The target is an FeS cluster biogenesis domain-containing protein from Ligilactobacillus, or possibly one domain of it, and the binder is a 64-residue minibinder.

Target sequence: MELKVTTKAAQKLSQQMHLKNGDRVKIFTKIYGGIPTVFPSYFLGIVIDNEDKAEKYCQVEGIEFYVTQEDEWILDDYDLKVILNNDEVEYHFVDPNNPDVTSGTSK

Starting binder: GPSYKQTLYVDGKIVTLNNSKVPVRNHDAKIVSAEIKDDYVILKVEHKGKVHTIRTPLEEVDLQ

The site is largely loop. It includes the target's I31, Y32, P40 and Y42, the charged K30 and D77, and E70 and W73 in a helix. All structures and verdicts on binding here come from computation, and none has been measured. Each variant is made from the best design so far, the incumbent, and compared with it. Mutations always name binder residues.

## Variant 1

Binder L17 rests against the target's I31 and Y32, while N26 grazes target S41. What follows from L17→I and N26→F?

Result: Predicted affinity is far lower, with no reliable pose, and the starting design stays. Either the branching of isoleucine near the backbone or the bulk of phenylalanine may fit these loops poorly.

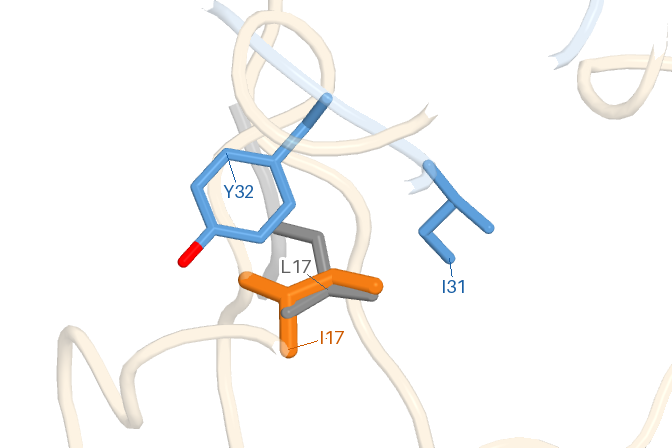
L17→I beside target I31 and Y32, with the old side chain gray, the new one orange and target residues blue. Dashes in these pictures mark polar contacts in a single prediction; the discussion ignores those that don't recur across predictions.

## Variant 2

Binder L43 packs against target I31, and E46 skims target Y42. R55 and E60 form salt bridges with the target's E70 and K30, and E60 also hydrogen-bonds to target Y32. How do L43→F, E46→D, R55→I and E60→Q fare?

Result: The predicted effect is strongly negative, and the complex cannot be placed with confidence. Neither salt bridge can survive these mutations, but crowding by phenylalanine is also plausible.

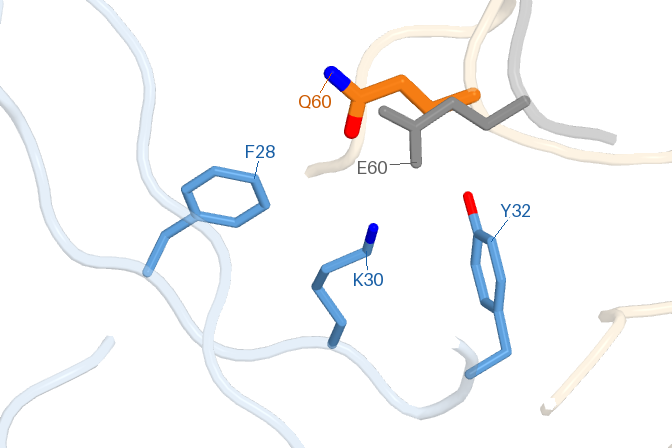
E60→Q with target F28, K30 and Y32.

## Variant 3

Binder V15, on a strand, has no lasting target contact, and N26 only brushes target S41. What do V15→L and N26→G do?

Result: Predicted affinity increases, and this becomes the incumbent. The pose shifts: L15 reaches target I31, while binder N19 hydrogen-bonds to target S41 and binder S20 pairs backbones with target P40. Binder L17 leaves target Y32. Glycine makes no steady contact but may let its loop settle differently.

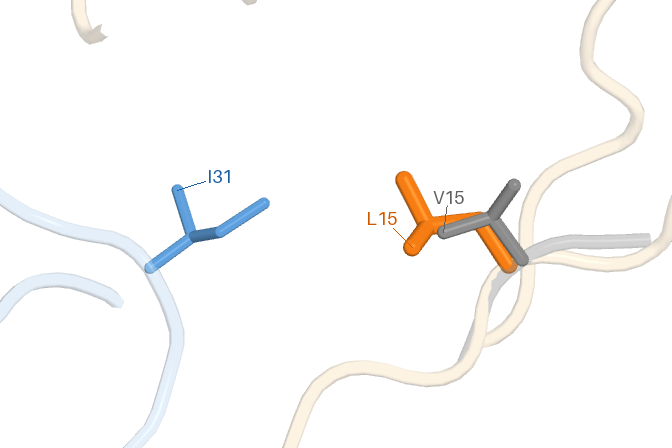
V15→L next to target I31.

## Variant 4

Binder N18 lightly touches the target's Y32, P40, S41 and F43, and H27 grazes target F39. Where do N18→R and H27→V lead?

Result: Predicted affinity is much higher, so both mutations carry forward. R18 packs against target Y32, while V27 remains peripheral. Binder S20, G26 and D28 gain contacts with the target's F43, V38 and Y42 respectively, though A29 loses its aromatic packing. Arginine's long, flat-tipped side chain probably suits a tyrosine ring, but the pair shares the credit.

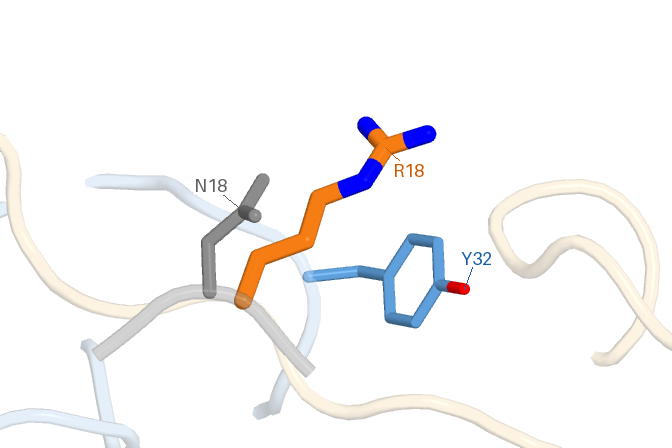
N18→R beside target Y32.

## Variant 5

Binder N19 hydrogen-bonds to target S41, V24 lies against target P40, and I54 nestles among the target's T29, K30, Y42 and W73. What happens with N19→I, V24→Y and I54→Q?

Result: Predicted affinity falls sharply, and no dependable pose emerges. Isoleucine cannot make N19's side-chain hydrogen bond, and glutamine probably brings an unsatisfied amide into a largely nonpolar patch.

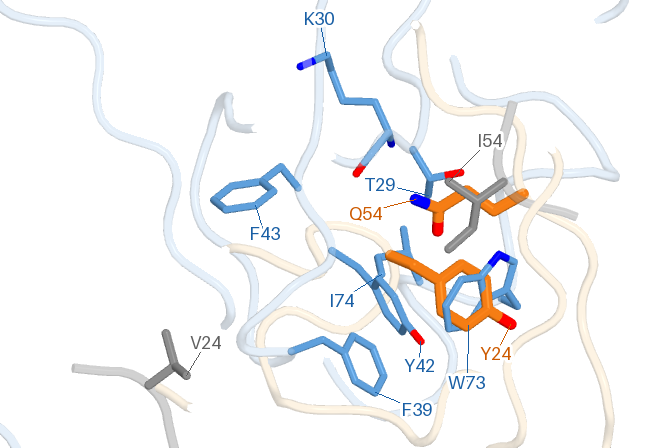
I54→Q and V24→Y with target T29, K30, F39, Y42, F43, W73 and I74.

## Variant 6

Binder L15 now contacts target Y32, R25 skims the target's V38 and S103, V45 meets target Y42 and W73, and K48 pairs with target D77. What comes of L15→S, R25→Q, V45→Y and K48→D?

Result: The predicted effect is heavily negative, with the binder's placement unresolved. Aspartate would be expected to repel target D77, serine offers little packing, and tyrosine may be too large at position 45.

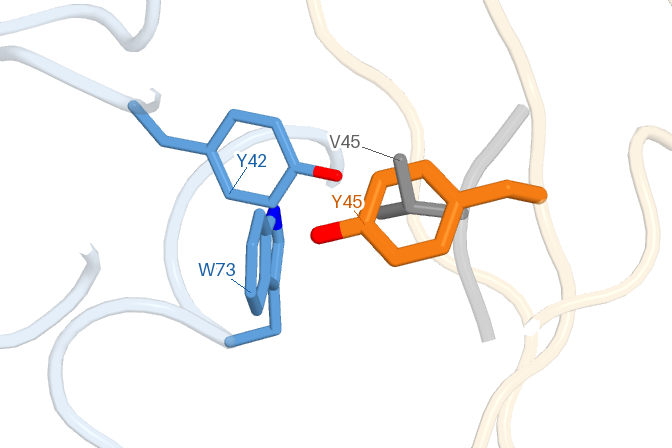
V45→Y near target Y42 and W73.

## Variant 7

Binder L17 touches the target's I31 and S41, R18 lies on target Y32, I31 grazes target Y42, and T53 meets target E70. How does the design respond to L17→M, R18→Y, I31→L and T53→V?

Result: Predicted affinity is lower, and the incumbent holds. M17 trades target S41 for Y42, and the other mutated residues keep their partners. Binder L15 and T16 lose their contacts with target Y32, and G26 its backbone bond to target V38. Those indirect losses may outweigh the packing gained.

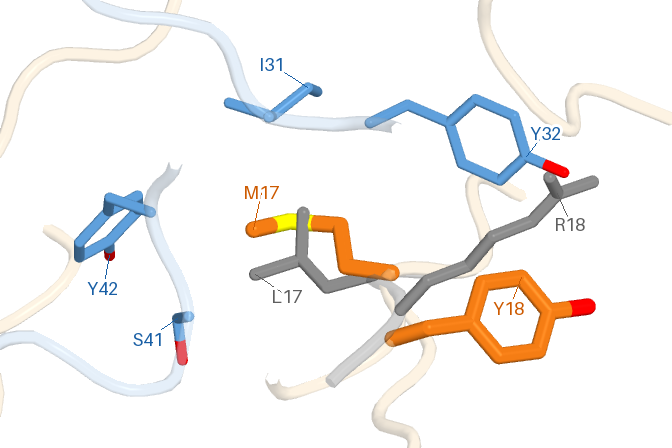
L17→M and R18→Y with target I31, Y32, S41 and Y42.

## Variant 8

Binder V45 and H47 both lean on target W73, and on its Y42 and F39 respectively. Binder D62 packs against target Y32 and bonds to it through the backbone. What is the effect of V45→S, H47→N and D62→N?

Result: A large decrease in predicted affinity leaves no trustworthy pose. Serine and asparagine are smaller and more polar than the residues at 45 and 47, and likely cover the aromatic rings poorly.

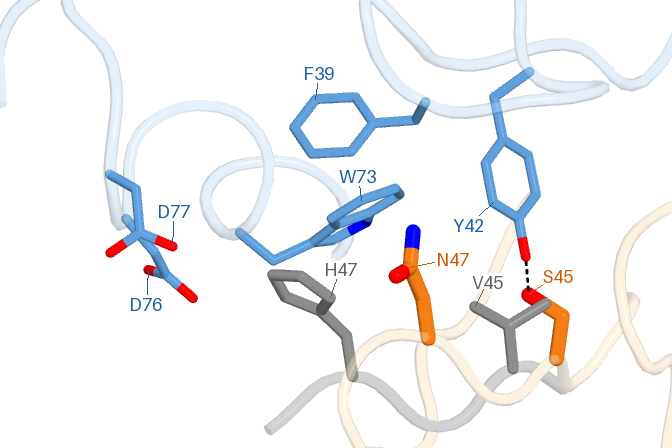
H47→N and V45→S with target F39, Y42, W73, D76 and D77.

## Variant 9

Binder V24 rests on target P40. D28 packs against the target's P40, S41 and Y42 and hydrogen-bonds to S41, while binder K30 has no steady partner. What about V24→Q, D28→N and K30→R?

Result: The predicted effect is positive, giving a new incumbent. Q24 stays on target P40, N28 keeps the bonds to target S41, and R30 remains unengaged. Binder A29 regains target F39, while G26 loses its bond to target V38. A neutral amide may be easier to bury than aspartate, though the contacts reveal no clear cause.

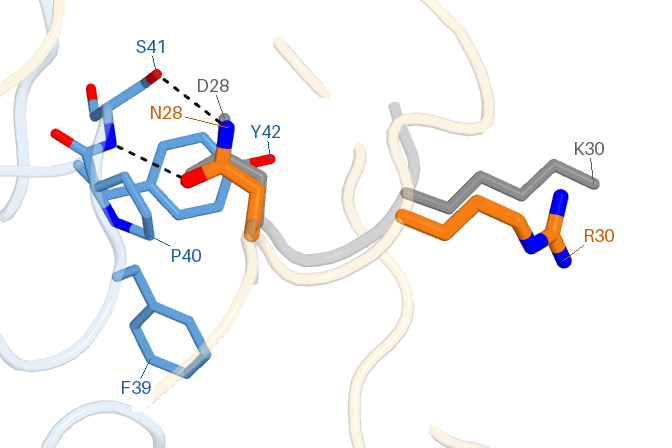
D28→N and K30→R with target F39, P40, S41 and Y42.

## Variant 10

Binder Y4 makes no lasting contact, I31 grazes target Y42, V45 packs against target Y42 and W73, and E60 forms a salt bridge with target K30. How do Y4→F, I31→A, V45→L and E60→A play out?

Result: Predicted affinity is higher despite the lost salt bridge, and all the mutations are kept. L45 holds both rings, A31 makes a backbone hydrogen bond to target Y42, and binder Q6 bonds to the target's S41 and Y42. A60 skims target Y32, and F4 stays clear. Shrinking position 31 while enlarging 45 may seat the tyrosine better.

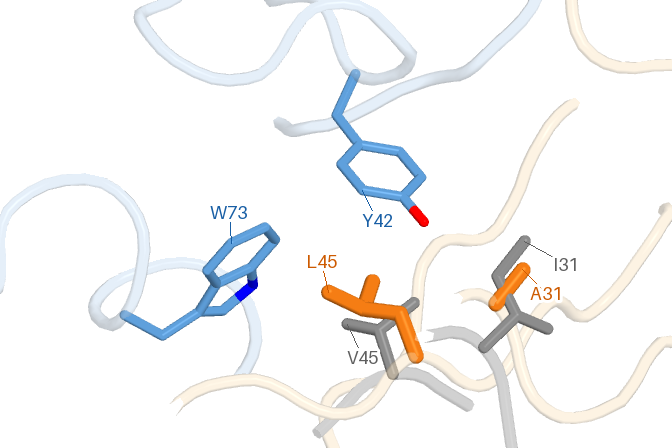
V45→L and I31→A beside target Y42 and W73.

## Variant 11

Binder S3 touches target P40, Q24 now meets target T37, and H52 lies against target W73. I54 contacts the target's T29, K30, I31, Y42 and W73. What do S3→L, Q24→M, H52→I and I54→Q bring?

Result: Predicted affinity drops steeply, and the pose is uncertain. I54→Q recurs from variant 5 with different companions, which suggests, without proving, that this position needs a nonpolar side chain.

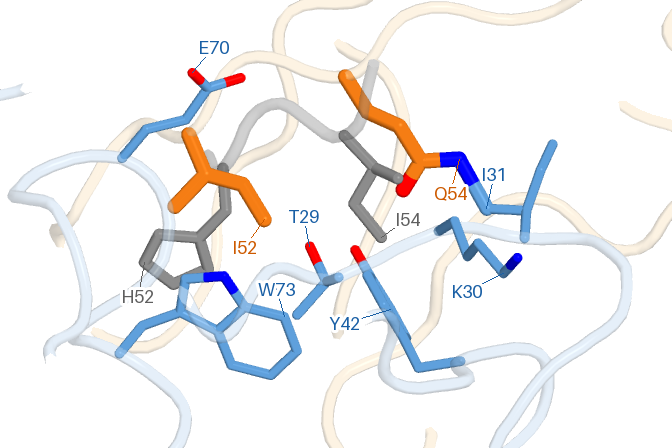
I54→Q and H52→I with target T29, K30, I31, Y42, E70 and W73.

## Variant 12

Binder A29 packs against the target's F39 and Y42, with a backbone hydrogen bond to Y42, and T53 touches target E70. What results from A29→M and T53→H?

Result: The predicted effect is markedly negative, and no convincing complex forms. Both mutations add bulk, and where alanine already reaches the rings, methionine may push them away.

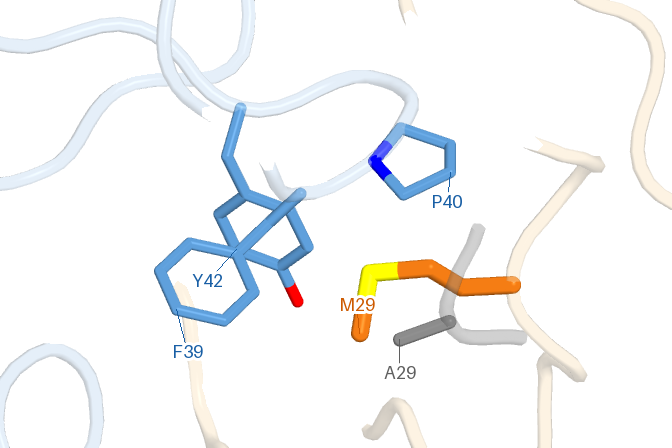
A29→M near target F39, P40 and Y42.

## Variant 13

Binder Q24 contacts target T37, and A60 just brushes target Y32. How do Q24→E and A60→V compare?

Result: Predicted affinity is much lower, without a credible pose. Glutamate adds a negative charge facing an acidic target, and valine adds branching in a loop, but the sparse original contacts do not explain so large a loss.

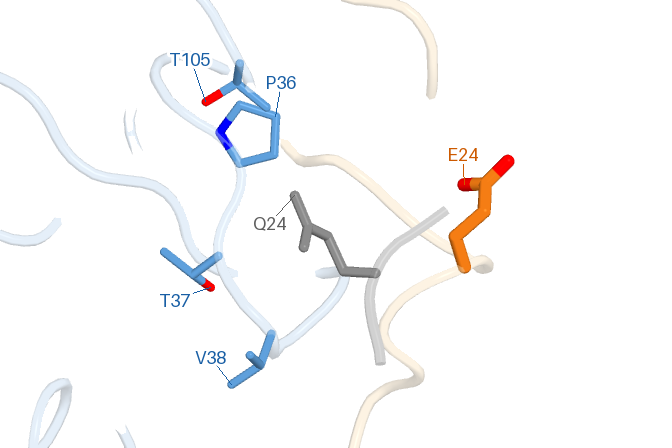
Q24→E with target P36, T37, V38 and T105.

## Variant 14

Binder L15 packs against target Y32, and L45 against the target's Y42 and W73. What do L15→M and L45→I change?

Result: Predicted affinity decreases greatly. I45 keeps both partners, but M15 only grazes the target's I31 and Y32. Despite new packing elsewhere, binder A31 and R25 lose hydrogen bonds to the target's Y42 and F93. Side-chain shape seems to matter even among nonpolar residues.

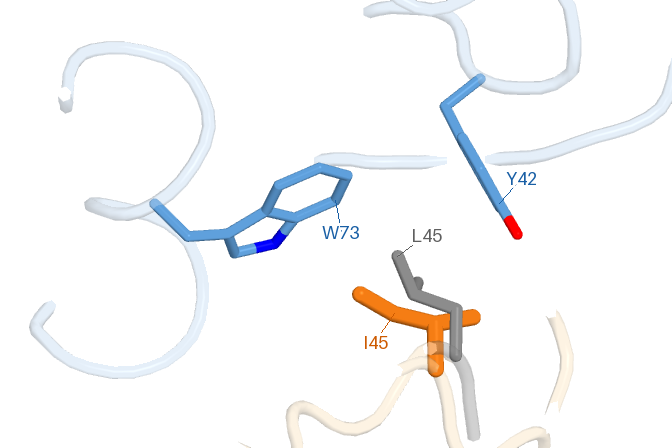
L45→I beside target Y42 and W73.

## Variant 15

Binder N19 packs against target P40 and hydrogen-bonds to target S41, while R30 skims target Y42. Where do N19→Q and R30→Q leave the design?

Result: They leave predicted affinity far lower. Q19 loses the hydrogen bond and scarcely reaches target P40, while Q30 still skims target Y42. Binder L15 and T16 release target Y32, although T56 and A60 move onto it. Glutamine's extra carbon may misplace the amide at position 19.

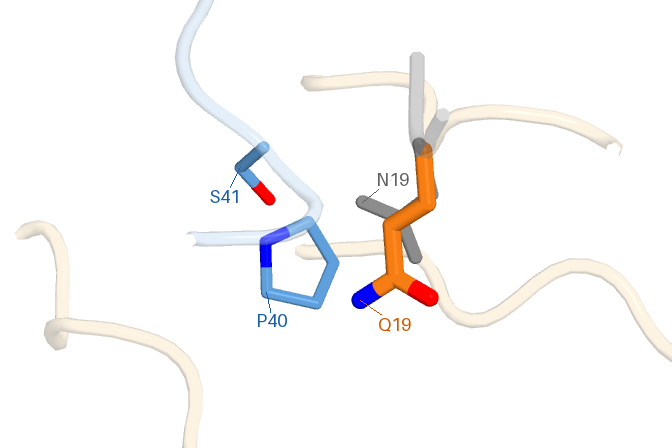
N19→Q with target P40 and S41.

## Variant 16

Binder R18 lies on target Y32, and S20 pairs backbones with target P40 while touching its F43. H52 meets target W73, and T56 packs against target I31 and bonds to its backbone. What follows from R18→F, S20→T, H52→I and T56→Y?

Result: The predicted effect is severely negative, and the binder finds no well-defined position. Tyrosine probably cannot reproduce threonine's close backbone bond, though any of the mutations could contribute.

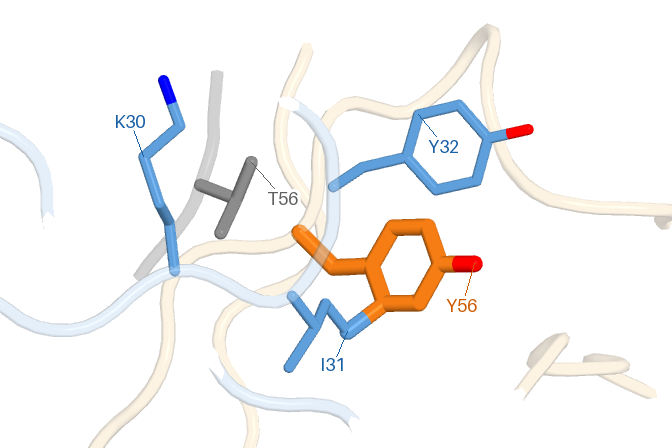
T56→Y near target K30, I31 and Y32.

## Variant 17

Binder R18 contacts target Y32, V22 touches target P36, V41 grazes target I31, and L45 covers the target's Y42 and W73. How do R18→E, V22→A, V41→Q and L45→P fare?

Result: Predicted affinity decreases sharply, with no reliable pose. Proline lacks a backbone NH and likely disrupts the strand carrying position 45, while glutamate reverses the charge at 18.

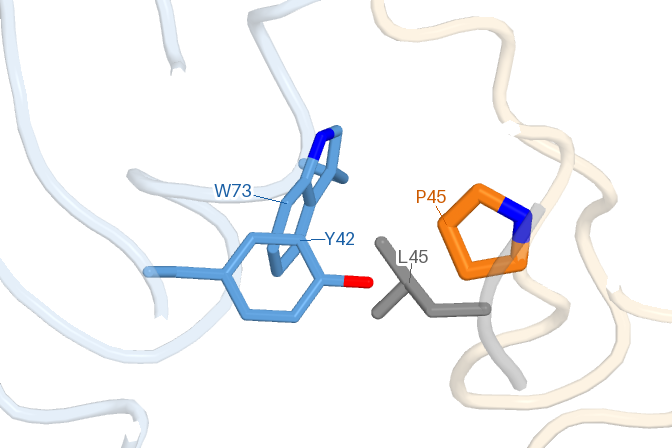
L45→P beside target Y42 and W73.

## Variant 18

Binder R18 rests on target Y32, and G26 skims target V38. N19 and N28 each touch target P40 and hydrogen-bond to target S41. What happens with R18→N, N19→G, G26→K and N28→D?

Result: Much lower predicted affinity accompanies an unresolved pose, and the incumbent stands. N18 and D28 were tolerated in earlier designs, so losing N19's amide or G26's flexibility may compound these reversals.

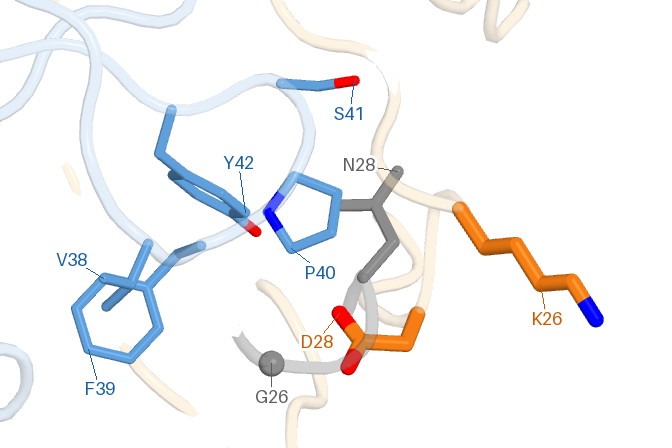
N28→D and G26→K with target V38, F39, P40, S41 and Y42.

## What the target asks of a binder

The best design overall is variant 10, which also carries the mutations of variants 3, 4 and 9. Its modelled interface is confident, and its predicted affinity is far higher than the starting binder's.

Final binder: GPSFKQTLYVDGKILTLRNSKVPQRGVNARAVSAEIKDDYVILKLEHKGKVHTIRTPLEAVDLQ

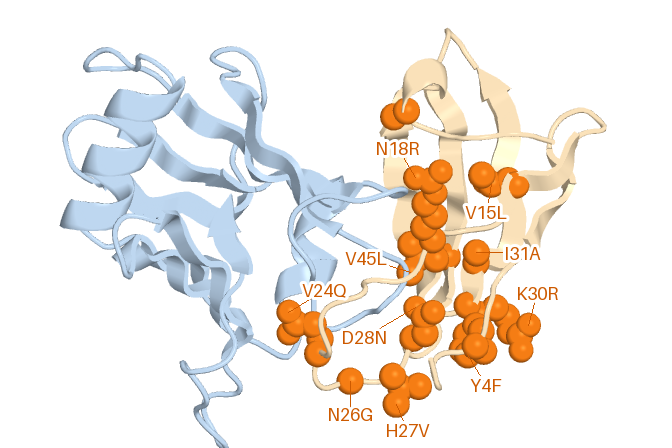
The whole final complex, with the target pale blue, the binder pale orange and side chains that differ from the start as orange spheres.

Every variant combined mutations, so single-position preferences are inferences. Around the target's Y42 and W73, the predictions favor nonpolar binder residues of a particular shape, L45 and I54, with small alanines at 29 and 31 whose backbones bond to Y42. Binder H47 and H52 flank this patch, against target F39 and W73.

At the target's I31 and Y32, they favor leucines at binder positions 15 and 17, arginine at 18 and threonine at 56. At the target's P40 and S41, they favor short polar residues, binder N19, S20 and N28, with glycine nearby at 26. Binder K48 and R55 supply positive charge for the target's D77 and E70, whereas the salt bridge to target K30 appears dispensable.

The predictions argue against polar residues at binder positions 45 and 54, proline or tyrosine at 45, added bulk at 26, 29 or 56, a longer amide at 19, and negative charge at 18, 24 or 48.